# Sequence changes in a minibinder against a gammaproteobacterial transcriptional regulator

The target was a transcriptional regulator from Gammaproteobacteria, or possibly one domain of it.

Target sequence: MNCNPINWEDVPYTPSKYDDVTVPNGVVSIIVDQDVSILAAWRIYRGLSQYEVAEKLNTAQSTVSQWEASDRPQKRTREKLAALYNCTPEQLIP

Starting binder sequence: SKEEVVREFIEFLEKRRGKFSDREKKIADEYIEELREMMEEKGISSKELLRSLELAVRLMLELLEKRGFNDEDELRRLLEKVREIIRSQ

A model of the two together, with the target as the first chain:
């Protein structure tokens, strides 16, 4: 029987002076691998369910689902989610 | 310039569209439309345009790399150009 002692972690994201604009590799990989919107990818990247996002933003889960299905989320929506996901609204532009 | 890199990316996609998978075609078509709209909108910030462009190039590069598309080096070069412009902002 073999043990796998190696701790699985993503390669650390290296901060740069343009982190406010660029999207982490982990988010891009989720978009590609799971075929989801950038909003859904950020939620998954932060480990949140749609229900948890709705609860934290005092809205309905259906509203979160609608935001994630939109091909052009409003700037106001991106600002709310950016605060929750600890990123910038520019990082949520599809 | 950012406008020149946007045009270069759109040309890359249009010239190679016939070799793309259905998913790649859908993504390419959506970004072509979005980037053209952003280039025409008054008041769109350079930051928003460059962020969308950088993401679009990265998505196409990752999709094409996974199936061994031959022209991926051109996308890597485009990505470097985009990132240099972002750094200079």
């Amino acid at each position: 029987m073999n043990c796998n002692p190696i701790n699985w972690e993503d390669v650390p994201y290296t901060p740069s002076k343009y982190d406010d604009v660029t999207v982490p590799n982990g988010v891009v990989s989720i978009i590609v691998d799971q075929d989801v919107s950038i909003l859904a990818a950020w939620r998954i990247y932060r480990g949140l369910s749609q229900y948890e996002v709705a609860e934290k933003l005092n809205t309905a889960q259906s509203t979160v689902s609608q935001w994630e299905a939109s091909d052009r989320p409003q700037k106001r929506t991106r600002e709310k989610l950016a605060a929750l996901y600890n990123c910038t609204p520019e990082q949520l532009i599809p | 310039s950012k406008e020149e890199v946007v045009r270069e990316f759109i040309e890359f996609l249009e010239k190679r569209r016939g070799k793309f998978s259905d998913r790649e075609k859908k993504i390419a078509d959506e970004y072509i439309e979005e980037l053209r709209e952003m280039m025409e909108e008054k008041g769109i910030s350079s930051k928003e345009l460059l962020r969308s462009l950088e993401l679009a190039v990265r998505l196409m590069l990752e999709l094409l790399e996974k199936r061994g598309f031959n022209d991926e080096d051109e996308l890597r070069r485009l990505l470097e150009k985009v990132r240099e412009i972002i750094r200079s902002q």

All structures and effects on binding described here were inferred from computer predictions rather than measured.

1. Changing the binder's Arg51 to Glu greatly loosened its predicted hold on the target. From helix 3, the arginine had packed against the target's Val21 and Glu90 and hydrogen-bonded to the Glu90 backbone. The variant could not be placed reliably, probably because glutamate brought a negative charge to a partly greasy, partly acidic patch.

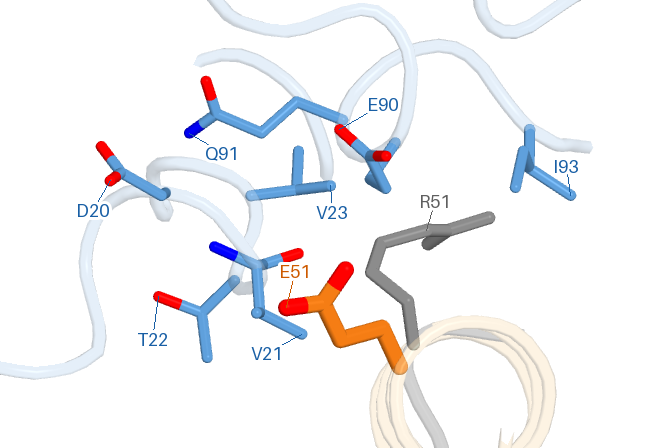
Arg51 to Glu, overlaid on the parent's pose near target Val21 and Glu90, with the old side chain gray, the new one orange and target residues blue. Only one of the repeated predictions is pictured each time, with dashes for its possible hydrogen bonds; only those that persist from model to model count as bonds in the text.

2. With Lys47 changed to Tyr, predicted binding was judged far worse than that of the parent sequence, the best design so far. This helix 3 lysine had also lain against the target's Val21 and Glu90. Again no dependable pose emerged, so there were no new contacts to explain the loss, and the starting design stood.

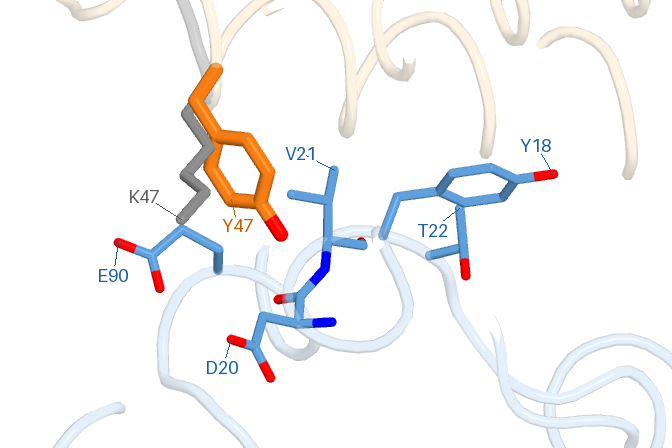
Lys47 to Tyr, overlaid on the parent's pose near target Val21 and Glu90.

3. The Tyr31 to Arg variant was predicted to bind more tightly and became the parent sequence. Both side chains, on helix 2, only grazed the target's Pro94. Elsewhere, binder Lys26 gained a salt bridge to target Asp35, while binder Arg23 and Lys66 lost some contacts. None of this clearly explained the gain.

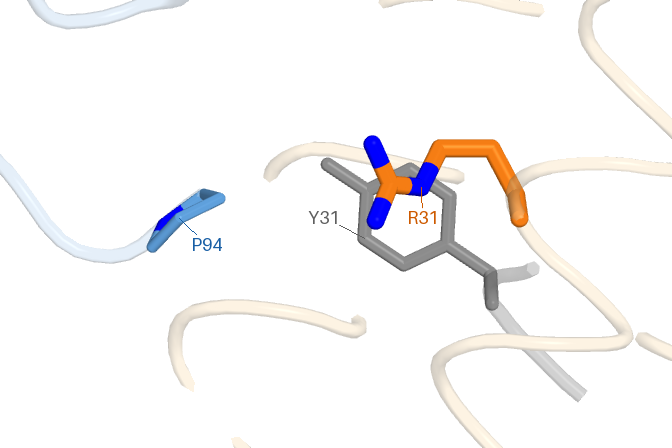
Tyr31 to Arg, beside target Pro94.

4. Arg51 to Met was a large computed improvement and was carried forward. In the parent, the arginine packed on the target's Val21 and hydrogen-bonded to its backbone; methionine instead lay against Glu90 and Gln91. Binder Arg31 also gained a hydrogen bond to the target's Pro94 backbone. Taken with the glutamate variant, this suggested that the site preferred a flexible, uncharged chain able to pack along the carbon stems of polar neighbors.

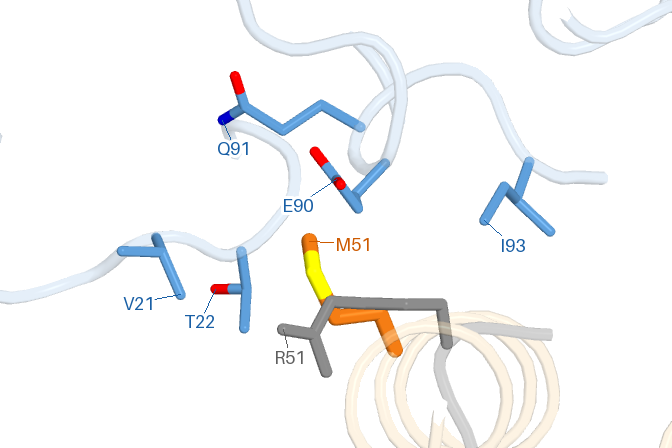
Arg51 to Met, among target Val21, Glu90, Gln91 and Ile93.

5. Changing Lys15 to Arg left the predicted hold neither tighter nor looser, and the change was not kept. Neither side chain made steady contact with the target from helix 1, so the binder had essentially traded one positive charge for another away from the interface.

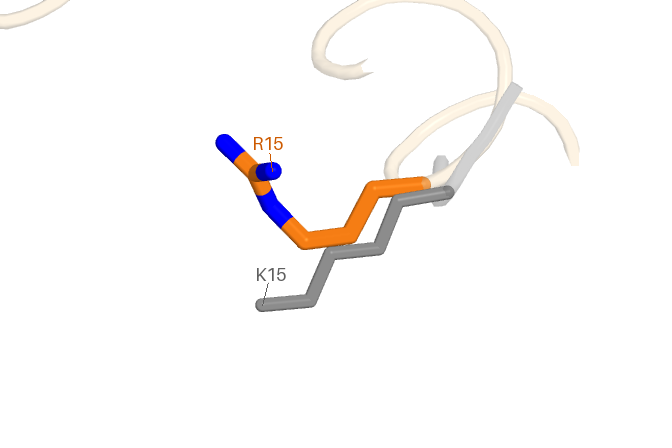
Lys15 to Arg, with no target residue near enough to be drawn.

6. With Arg58 to Met, Leu59 to Ile and Lys66 to Arg, all on helix 3, predicted binding was judged better, and this became the parent sequence. Arg58 had hydrogen-bonded to the target's Asn25 and Val23 backbone and packed on Val28; methionine gave up those bonds and packed on Thr22 and Val28. Ile59 kept the contact with target Ile31, and Arg66 kept both the packing on Val32 and the salt bridge to Asp33. Nearby, binder Met51 reached target Ile93, and binder Glu54 hydrogen-bonded to Thr22. Better nonpolar packing may have helped, but no single change could be credited.

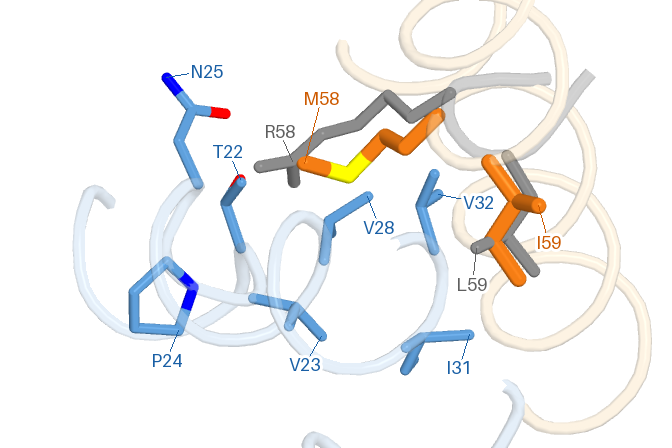
Arg58 to Met and Leu59 to Ile, facing target Thr22, Asn25, Val28 and Ile31.

7. The Glu62 to Leu variant was predicted to bind about as tightly as the parent sequence, which was retained. On helix 3, the glutamate had packed on the target's Val28 and Val32 and hydrogen-bonded to Ser29. Leucine packed on all three, but binder Arg66 lost its contact with Val32. The greasier surface may simply have offset these losses.

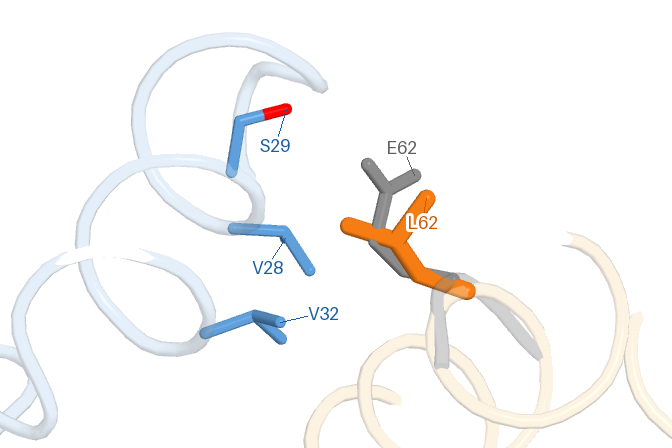
Glu62 to Leu, against target Val28, Ser29 and Val32.

8. Combining Glu30 to Lys, Glu34 to Ile and Glu62 to Leu gave no computed advance, and none was kept. On helix 2, Lys30 formed a salt bridge to the target's Asp71, where glutamate had made no steady contact. Ile34 packed on Asp71, giving up a salt bridge to target Arg72, which now paired with binder Glu48. Leu62 behaved as before. The charge pairs had rearranged with no evident profit.

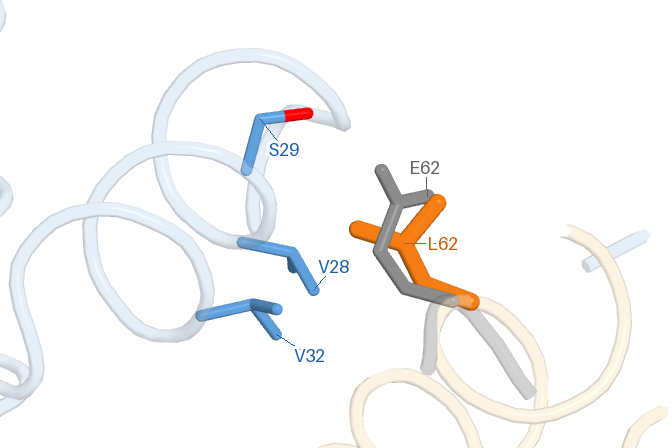
Glu62 to Leu in the triple variant, beside target Val28, Ser29 and Val32.

9. Changing Glu30 to Lys alone left the predicted hold about the same, and the parent stood. The salt bridge to the target's Asp71 appeared again, while binder Glu62 lost its contacts with Val28 and Ser29. A peripheral ion pair may be worth little when water solvates both partners well.

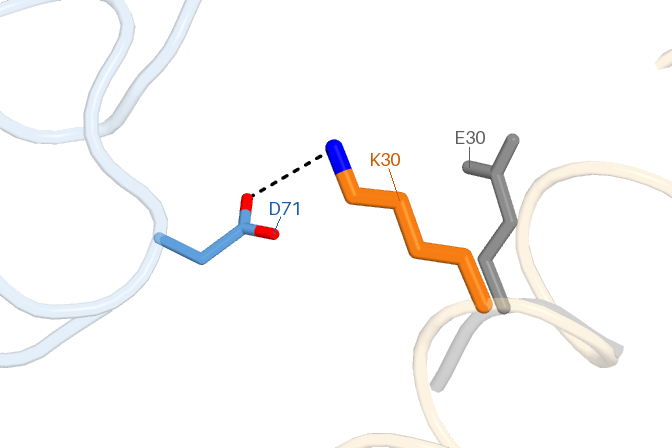
Glu30 to Lys, near target Asp71.

10. With Arg31 to Val, Glu34 to Tyr and Ser52 to Tyr, predicted binding was judged far worse, and the variant was dropped. Val31 lost the light touch on the target's Pro94, and Tyr34 lost the salt bridge to Arg72. On helix 3, Ser52 had hydrogen-bonded to the Pro94 backbone, whereas tyrosine merely brushed that residue. Binder Met51 and Leu55 also came off target Ile93 and Pro94. The grip on the end of the target chain seemed to have been disturbed, though the blame could not be assigned to one change.

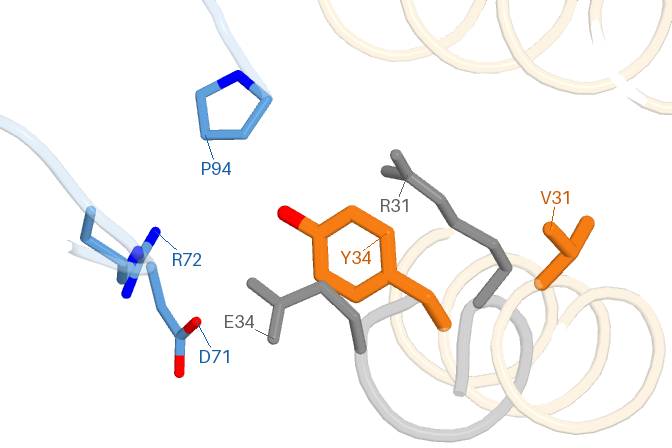
Glu34 to Tyr and Arg31 to Val, near target Asp71, Arg72 and Pro94.

11. The Leu63 to Met variant was predicted to bind about as tightly as the parent sequence and was not adopted. Both side chains packed from helix 3 onto the target's Val32, which apparently accepted either medium-sized hydrophobic partner.

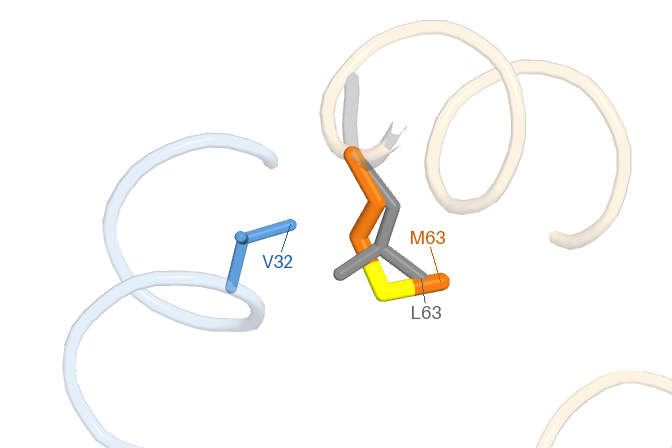
Leu63 to Met beside target Val32, with the old binder overlaid on the new pose.

12. Glu30 to Lys, Glu34 to Ile and Lys47 to Phe together made no computed difference, so the parent stayed. Lys30 again paired with the target's Asp71, and Ile34 only skimmed Pro94, leaving Arg72 to binder Glu48 and Met38. Phe47 packed on target Glu90 as lysine had. An aromatic ring could therefore fit here, at least in this background, and bulk alone was an unlikely explanation for the earlier tyrosine result.

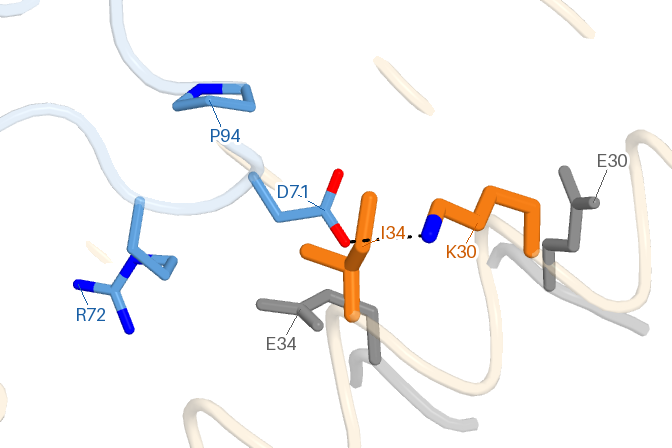
Glu34 to Ile and Glu30 to Lys, near target Asp71, Arg72 and Pro94.

13. Changing Glu54 to Leu neither tightened nor loosened the predicted hold, and it was set aside. This helix 3 position exchanged a hydrogen bond to the target's Thr22 for packing against it. Threonine offers both a hydroxyl and a methyl group, which may be why either partner served.

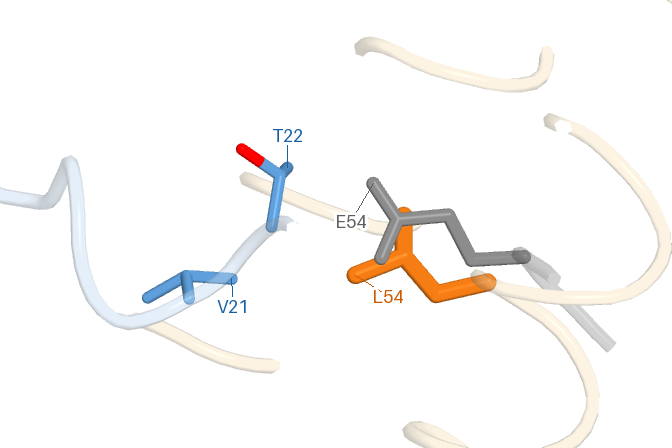
Glu54 to Leu, beside target Val21 and Thr22.

14. With Ser52 changed to Ala, predicted binding was judged worse, and the serine stayed. Alanine could not form the hydrogen bond to the target's Pro94 backbone and made only glancing contact with Ile93 and Pro94. Since just a hydroxyl had been removed, that bond probably mattered, and its loss may also have contributed in the variant carrying Tyr52.

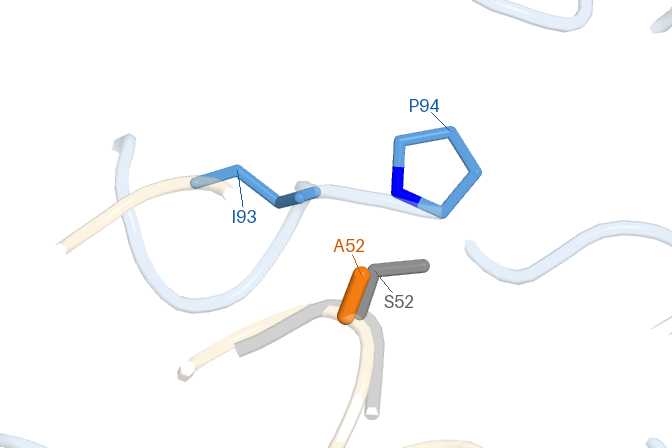
Ser52 to Ala, near target Ile93 and Pro94.

15. The Arg66 to Tyr variant was predicted to bind far less tightly than the parent sequence and was discarded. Arginine, like lysine before it, had packed on the target's Val32 while forming a salt bridge to Asp33. The variant had no reliable pose, but tyrosine could not have supplied that charge, which was a plausible cause of the loss.

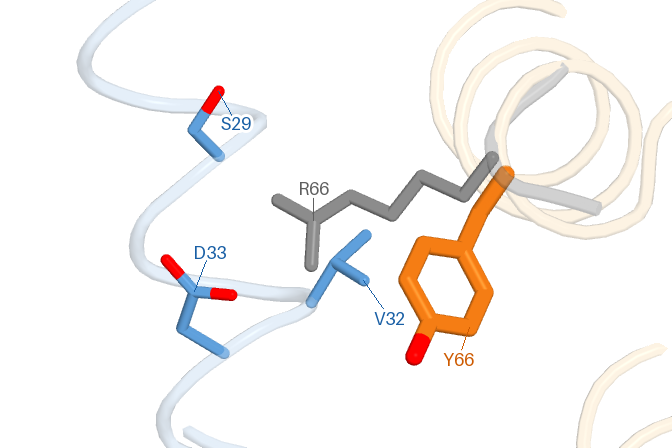
Arg66 to Tyr, overlaid on the parent's pose near target Ser29, Val32 and Asp33.

16. Glu41 to Val gave no computed gain or loss and was not kept. This loop glutamate had formed a salt bridge with the target's Arg72, which valine scarcely reached. The bridge seemed dispensable, perhaps because binder Glu34 also paired with that arginine.

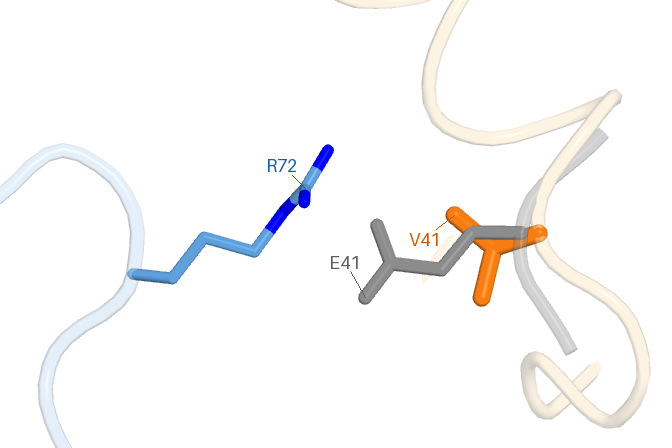
Glu41 to Val, beside target Arg72.

The best design was variant 6, carrying Tyr31 to Arg, Arg51 to Met, Arg58 to Met, Leu59 to Ile and Lys66 to Arg. Its interface was modelled with confidence, and its predicted binding was far better than that of the starting design.

Final binder sequence: SKEEVVREFIEFLEKRRGKFSDREKKIADERIEELREMMEEKGISSKELLMSLELAVMIMLELLERRGFNDEDELRRLLEKVREIIRSQ

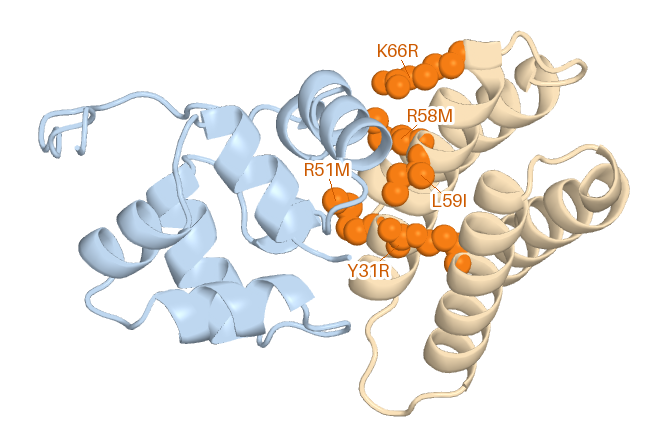
The final complex, with the target pale blue, the binder pale orange and side chains that differ from the start as orange spheres.

Overall, the predictions favored a largely hydrophobic face on binder helix 3. Met51 covered the target's Val21, Glu90 and Ile93, and Leu55 lay on Ile38 and Pro94, while Met58, Ile59 and Leu63 met Thr22, Val28, Ile31 and Val32. Two polar features appeared worth preserving: a small hydrogen-bond donor at binder position 52 for the target's Pro94 backbone, and a long positive side chain at 66 for Val32 and Asp33. Arginine was preferred to tyrosine at 31, for unclear reasons.

Binder positions 54 and 62 accepted either glutamate or leucine, and adding or removing a single salt bridge to target Asp71 or Arg72 made little computed difference. The predictions argued against glutamate at binder position 51, removing the hydroxyl at 52, tyrosine at 66 and, at least in the starting design, tyrosine at 47.